Researcher: The starting design is a nanobody against a YopX protein domain-containing protein from Kurthia.

The target sequence is MFKIEFIEEGISIRKIILKNLKTCTEEICFDHTMLLSFRNFRFMEIGETYCCKLFLSGKVTADGETYRFNRYVSIGTQHFCEIVNFKGDIYYIEDFHMKNHCKFIRFHVERKDLIQVGEIIHPILSE

The nanobody sequence is QVQLQESGGGLVQPGGSLRLSCAASGLIFSLTIASWYRQAPGKERELVATTGRSGSSTQYADSVKGRFTISRDNAKNTVSLQMNSLKPEDTAVYYCNLVENYLFDLTYYWGQGTQVTVSS

In silico complex, binder last:
Amino acid sequence: MFKIEFIEEGISIRKIILKNLKTCTEEICFDHTMLLSFRNFRFMEIGETYCCKLFLSGKVTADGETYRFNRYVSIGTQHFCEIVNFKGDIYYIEDFHMKNHCKFIRFHVERKDLIQVGEIIHPILSE
Amino acid sequence: QVQLQESGGGLVQPGGSLRLSCAASGLIFSLTIASWYRQAPGKERELVATTGRSGSSTQYADSVKGRFTISRDNAKNTVSLQMNSLKPEDTAVYYCNLVENYLFDLTYYWGQGTQVTVSS
Repeated sequence: MFKIEFIEEGISIRKIILKNLKTCTEEICFDHTMLLSFRNFRFMEIGETYCCKLFLSGKVTADGETYRFNRYVSIGTQHFCEIVNFKGDIYYIEDFHMKNHCKFIRFHVERKDLIQVGEIIHPILSE
Repeated sequence: QVQLQESGGGLVQPGGSLRLSCAASGLIFSLTIASWYRQAPGKERELVATTGRSGSSTQYADSVKGRFTISRDNAKNTVSLQMNSLKPEDTAVYYCNLVENYLFDLTYYWGQGTQVTVSS
């Protein structure tokens, strides 16, 4: 469960600041759904709480943060790896990063994107 | 260089029909999500219809459901909007939109717009 703390509006991209209510982690992420579909994340409001899934763009590197592999998961039409940091924050990465069935991954995060809010899945994942 | 050319707008009486077309070049059209938007004077641009890459997944604004049909022809690099039972409320500039993506890295391409006017 995440509380929406801030929304910086944009035409095609919104910057969202979330607070994870279990771990108290603040997340800076992006909403790319505004111009793609009627089923988008526009319904989010500052101060409200939602179940959110965050995708990490980045690279597997020796100097990255350590995450534990939890499971493979499908979100819409695409497959992801669910990973967890030491605080219990849950994230999603492309499934190819876990080729060797490793239980841990060192990952350098470059960007975070919203891929699900409640029951609404990012439109790119629905086609 | 990506180019979008819209056509098919014009003046029509209420209850009439128009077919909008958008021809695209300079990109891999079959890998795009294609949409039609409209903007009436004094209003924000709104999504009218959208179709997935194959053309089989379509969505419509409630105000146009049953009257408008989006279609795409990936062999001809075109997306079309068949507009039937037109109402004065449909008067707007209509824009073609194509989206290319790698996951959540998106690029939007817009046409220049074509005017649709529904008036008696």

Numbering each chain sequentially, how does it sit?

Modeller: The structures and binding changes here all come from computed predictions, with nothing measured. CDR3 supplies most contacts: the binder's L103 and F104 meet the target's F55, and its V99, L106 and Y108 gather around the target's helical L36. Binder residues L47, Q59 and A61 touch the target's loop residue F38.

Researcher: The binder's N101, in CDR3, rests against the target's I124. Would N101E outcompete the starting design?

Modeller: No, it is predicted to lose heavily. No reliable binding pose emerges. A longer, charged side chain probably sits badly beside a hydrophobic isoleucine.

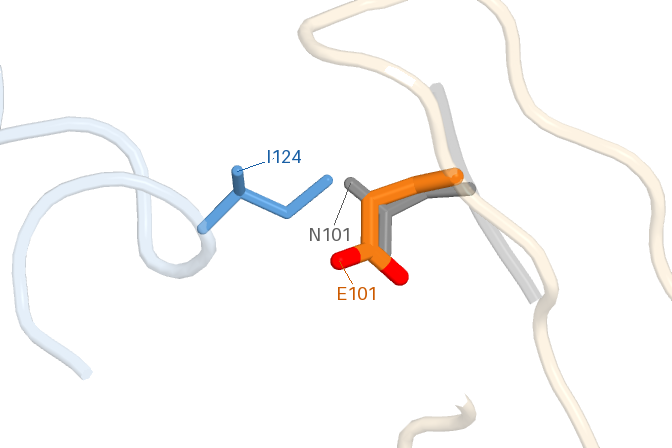
N101E beside target I124, with the old side chain gray, the new one orange and target residues blue. Dashes in these pictures mark polar contacts in a single prediction; the text goes by what most predictions agree on, which may be fewer bonds.

Researcher: The binder's F104 touches target F55, D113, I115, H122 and L125, and its backbone hydrogen-bonds to R111. Is F104Y expected to increase affinity?

Modeller: No, a large decrease is expected. The complex has no dependable pose, suggesting this pocket cannot accommodate an added hydroxyl.

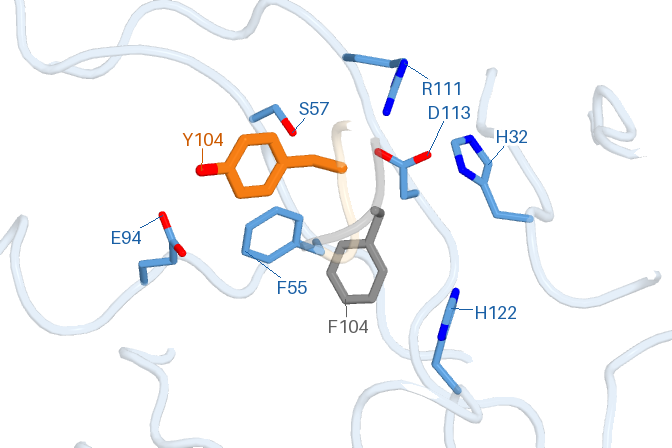
F104Y with target F55, R111, D113 and H122.

Researcher: Does F104W, in that same pocket, improve recognition?

Modeller: No, predicted recognition worsens sharply. The placement is again uncertain, perhaps because the double ring is too bulky.

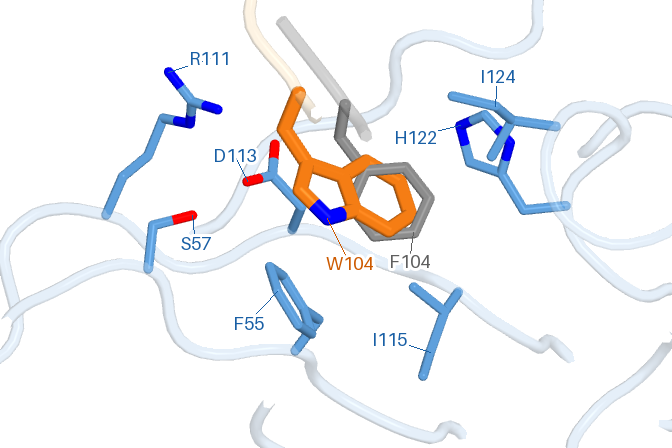
F104W with target F55, D113, I115 and H122.

Researcher: The binder's T50, in CDR2, only grazes target L36. How would you classify T50I?

Modeller: As enhancing predicted affinity, so this variant becomes the incumbent. I50 packs against both L36 and F38, and replacing a hydroxyl with more hydrocarbon likely suits these nonpolar neighbours. The binder's Q59 also gains a hydrogen bond to F38's backbone and its L103 reaches target Q78, while its L47 leaves target S37.

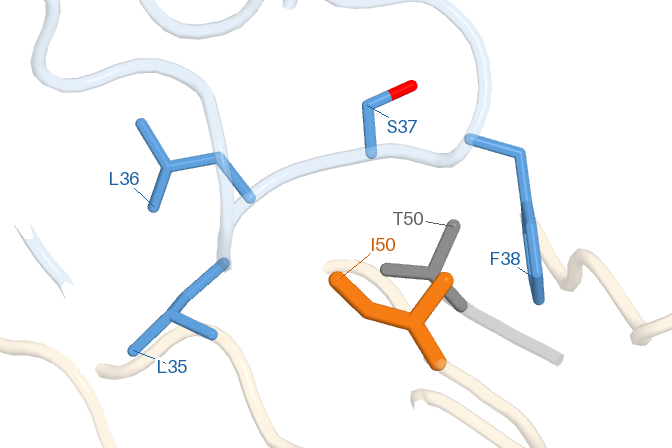
T50I with target L36, S37 and F38.

Researcher: The binder's V99, in CDR3, also contacts target L36. Is V99Y an improvement?

Modeller: No, a large predicted regression. It yields no convincing pose, possibly because a ring cannot fit where valine does.

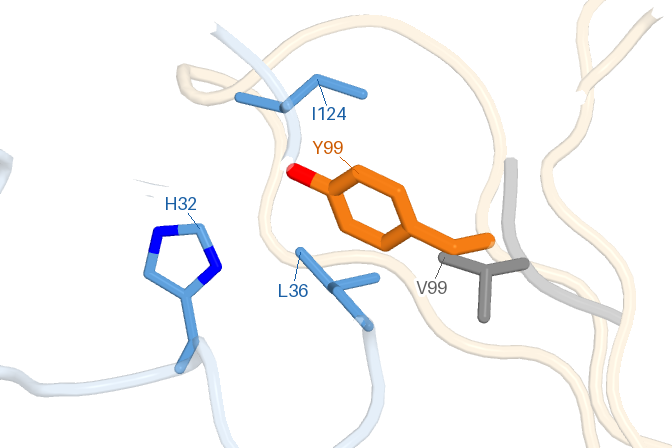
V99Y with target H32, L36 and I124.

Researcher: How does F104L, replacing the ring between target F55, I115 and H122, compare with the incumbent?

Modeller: It is predicted to bind about as well, and is not carried forward. Leucine loses target L125 but keeps the other contacts, including the hydrogen bond to R111. Aromaticity seems dispensable if the shape fits.

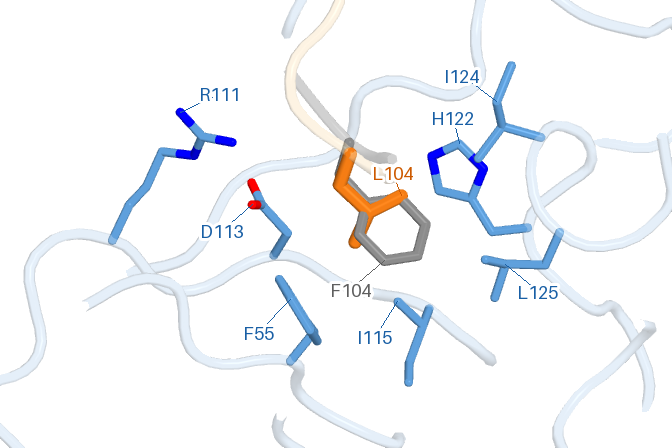
F104L with target F55, I115, H122 and L125.

Researcher: Would V99L, lengthening the valine against target L36, outcompete the incumbent?

Modeller: No, it is predicted to lose. Leucine still touches L36, and the binder's Y108 picks up a contact there too, so contacts alone don't explain it. Together with V99Y, it suggests limited room.

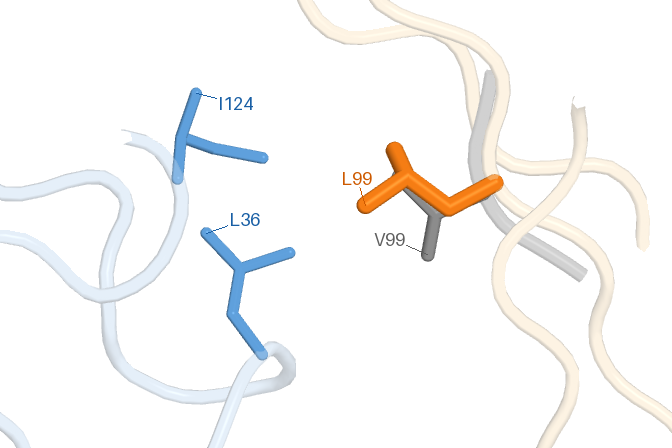
V99L with target L36 and I124.

Researcher: The binder's G52, in CDR2, hardly reaches target E127. Is G52R expected to increase affinity?

Modeller: No, little change is expected, and glycine stays. Arginine forms a salt bridge with E127 and a hydrogen bond to target P123's backbone, while the binder's L103 loses Q78. The new bonds may only repay the cost of shedding water and immobilizing a flexible side chain.

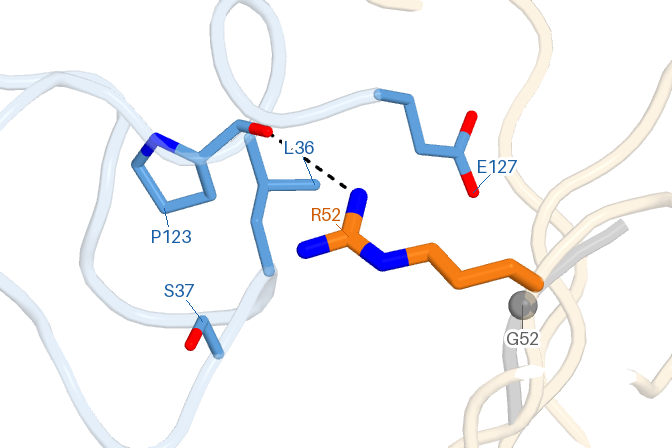
G52R with target P123 and E127.

Researcher: Does N101M, replacing the asparagine against target I124, improve recognition?

Modeller: No, predicted recognition worsens. Methionine keeps that contact and the binder's F104 gains it, but F104 loses target D113, L103 loses Q78, and the binder's Y102 loses its hydrogen bond to target E94. As with glutamate, a longer side chain may disturb the loop.

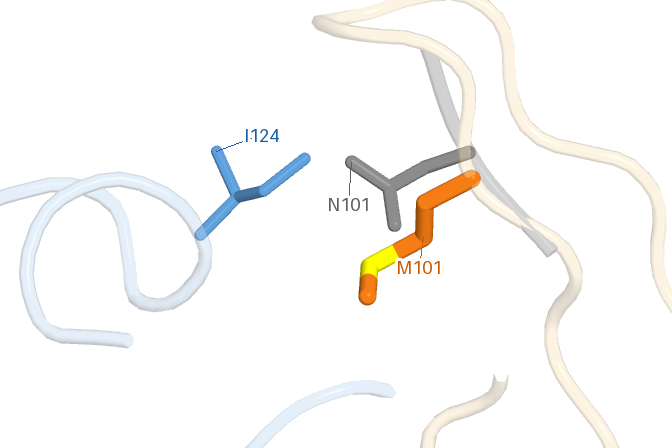
N101M beside target I124.

Researcher: With I50 now present, how would you classify F104Y, in the pocket by target F55 and H122?

Modeller: As strongly detrimental in the prediction. There is still no trustworthy pose, so the apparent intolerance of the hydroxyl holds in both backgrounds.

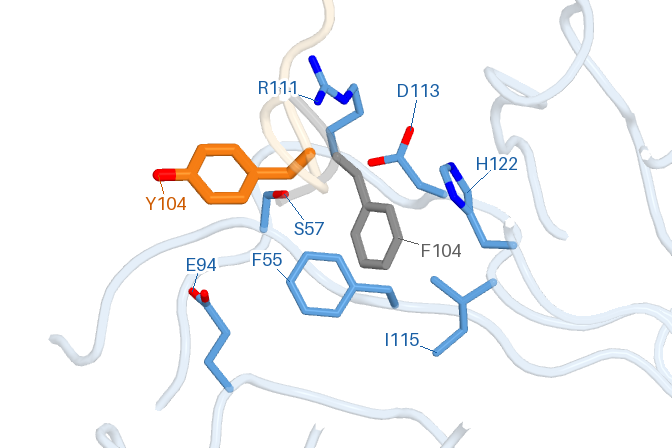
F104Y with target F55, D113, I115 and H122.

Researcher: The binder's Y108, in CDR3, now lies against target S12 and L35. Is Y108L an improvement?

Modeller: Yes, a predicted improvement, and the new incumbent carries both I50 and L108. Leucine touches only L35. The binder's framework Y37 loses its packing and hydrogen bond with L35, and L103 loses Q78. These losses don't explain the gain, though a smaller aliphatic side chain may settle more easily against that helix.

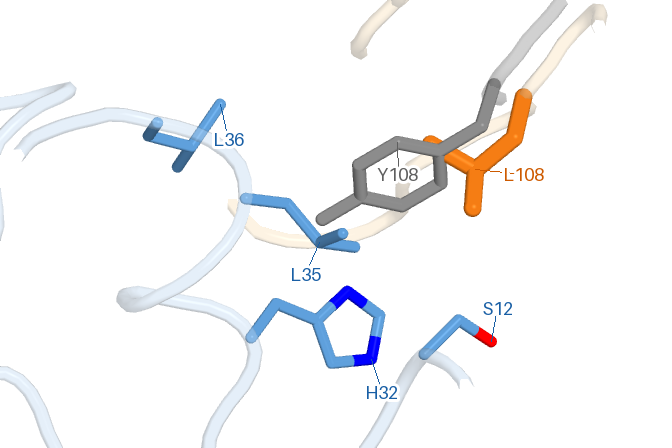
Y108L with target S12 and L35.

Researcher: The binder's F104 now contacts target F55, D113, I115, H122, I124 and L125. How does F104I compare with the incumbent?

Modeller: It is predicted to bind far more weakly. Isoleucine keeps only F55 and D113. The binder's Y102 and L103 also lose interactions with target E94, and its Q59 stops packing against S37. Since leucine is tolerated, branching next to the backbone is the likely problem.

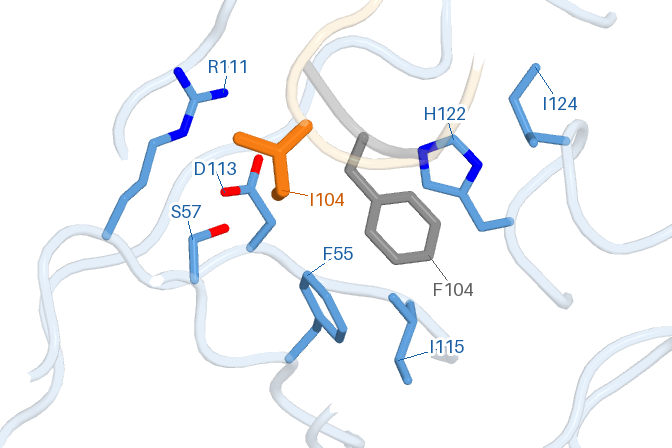
F104I with target F55, D113, I115 and H122.

Researcher: The binder's R53, in CDR2, forms a salt bridge with target E127. Would R53K outcompete the incumbent?

Modeller: Plausibly not; the predictions look evenly matched, so arginine stays. Lysine makes no lasting target contact. As with G52R, pairing with E127 appears to add little.

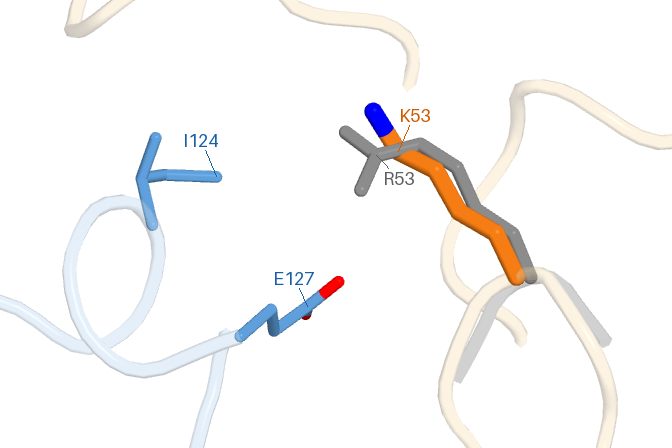
R53K with target I124 and E127.

Researcher: The binder's L103 sits against target F55 and E94. Is L103Y expected to increase affinity?

Modeller: No, a decrease is expected. Tyrosine keeps E94 but loses F55, probably giving up useful hydrophobic packing.

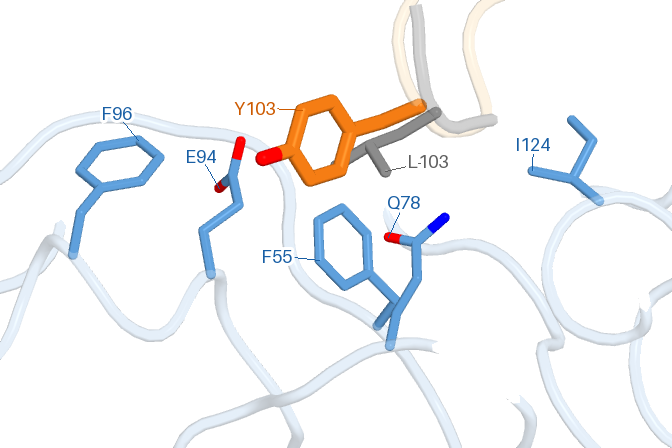
L103Y with target F55 and E94.

Researcher: The binder's Y102 packs against target E94 and hydrogen-bonds to it. Does Y102K improve recognition?

Modeller: No, predicted recognition is much worse. Despite its opposite charge, lysine holds neither E94 nor anything else on the target. The binder's F104 loses L125, and its D105 loses a salt bridge to target R111, suggesting the tyrosine helps position CDR3.

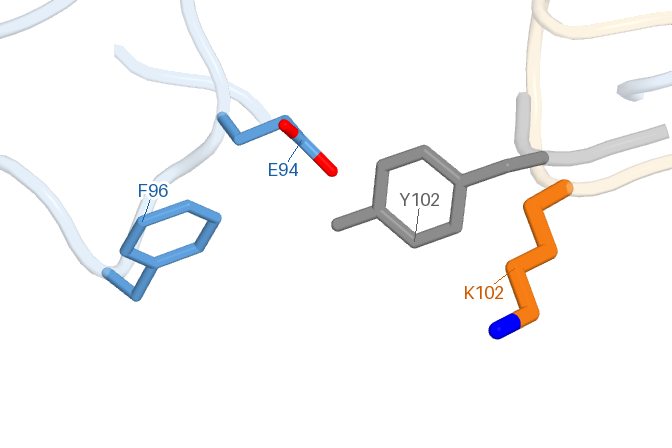
Y102K with target E94 and F96.

Researcher: The binder's I50 contacts target L36 and F38. How would you classify restoring threonine with I50T?

Modeller: As strongly detrimental to predicted affinity, so isoleucine stays. Threonine again only brushes L36, supporting the inference that hydrophobic packing here matters, even with L108 present.

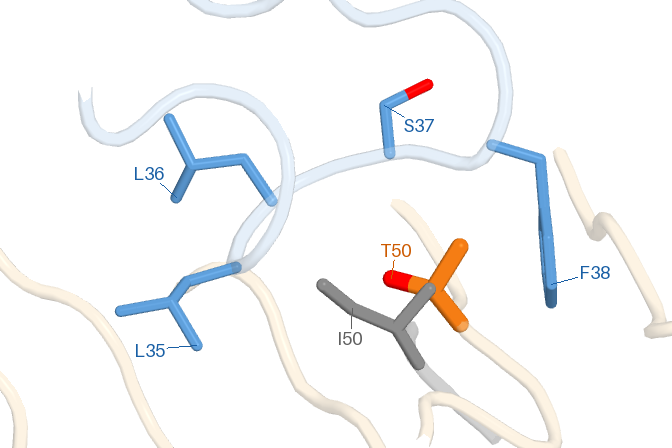
I50T with target L36 and F38.

Researcher: Which design comes out best overall?

Modeller: The one carrying T50I and Y108L. It is predicted to bind far better than the start, with moderate confidence in its modelled interface.

Its sequence is QVQLQESGGGLVQPGGSLRLSCAASGLIFSLTIASWYRQAPGKERELVAITGRSGSSTQYADSVKGRFTISRDNAKNTVSLQMNSLKPEDTAVYYCNLVENYLFDLTLYWGQGTQVTVSS

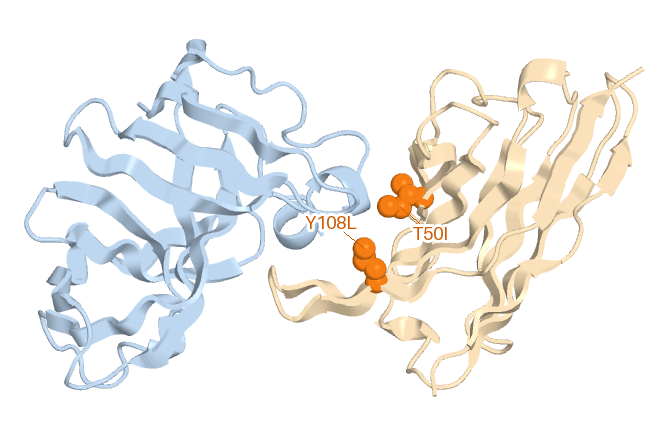
The final complex, with the target pale blue, the binder pale orange and the changed side chains as orange spheres.

Researcher: What does this target want from a binder?

Modeller: The predictions favor closely fitted hydrophobic side chains at two patches. Around the target's L35, L36 and F38, they favor isoleucine at binder position 50, leucine at 108 and a compact valine at 99. At the pocket around the target's F55, I115 and H122, they favor phenylalanine or leucine at binder position 104, with leucine at 103.

They also favor keeping the binder's small, neutral N101 and its Y102 against target E94, while D105 pairs with target R111 in the best model. The substitutions to avoid are larger residues at binder positions 99 and 101, lysine at 102, tyrosine at 103, and tyrosine, tryptophan or isoleucine at 104. Salt bridges to the target's E127 bring no clear predicted gain.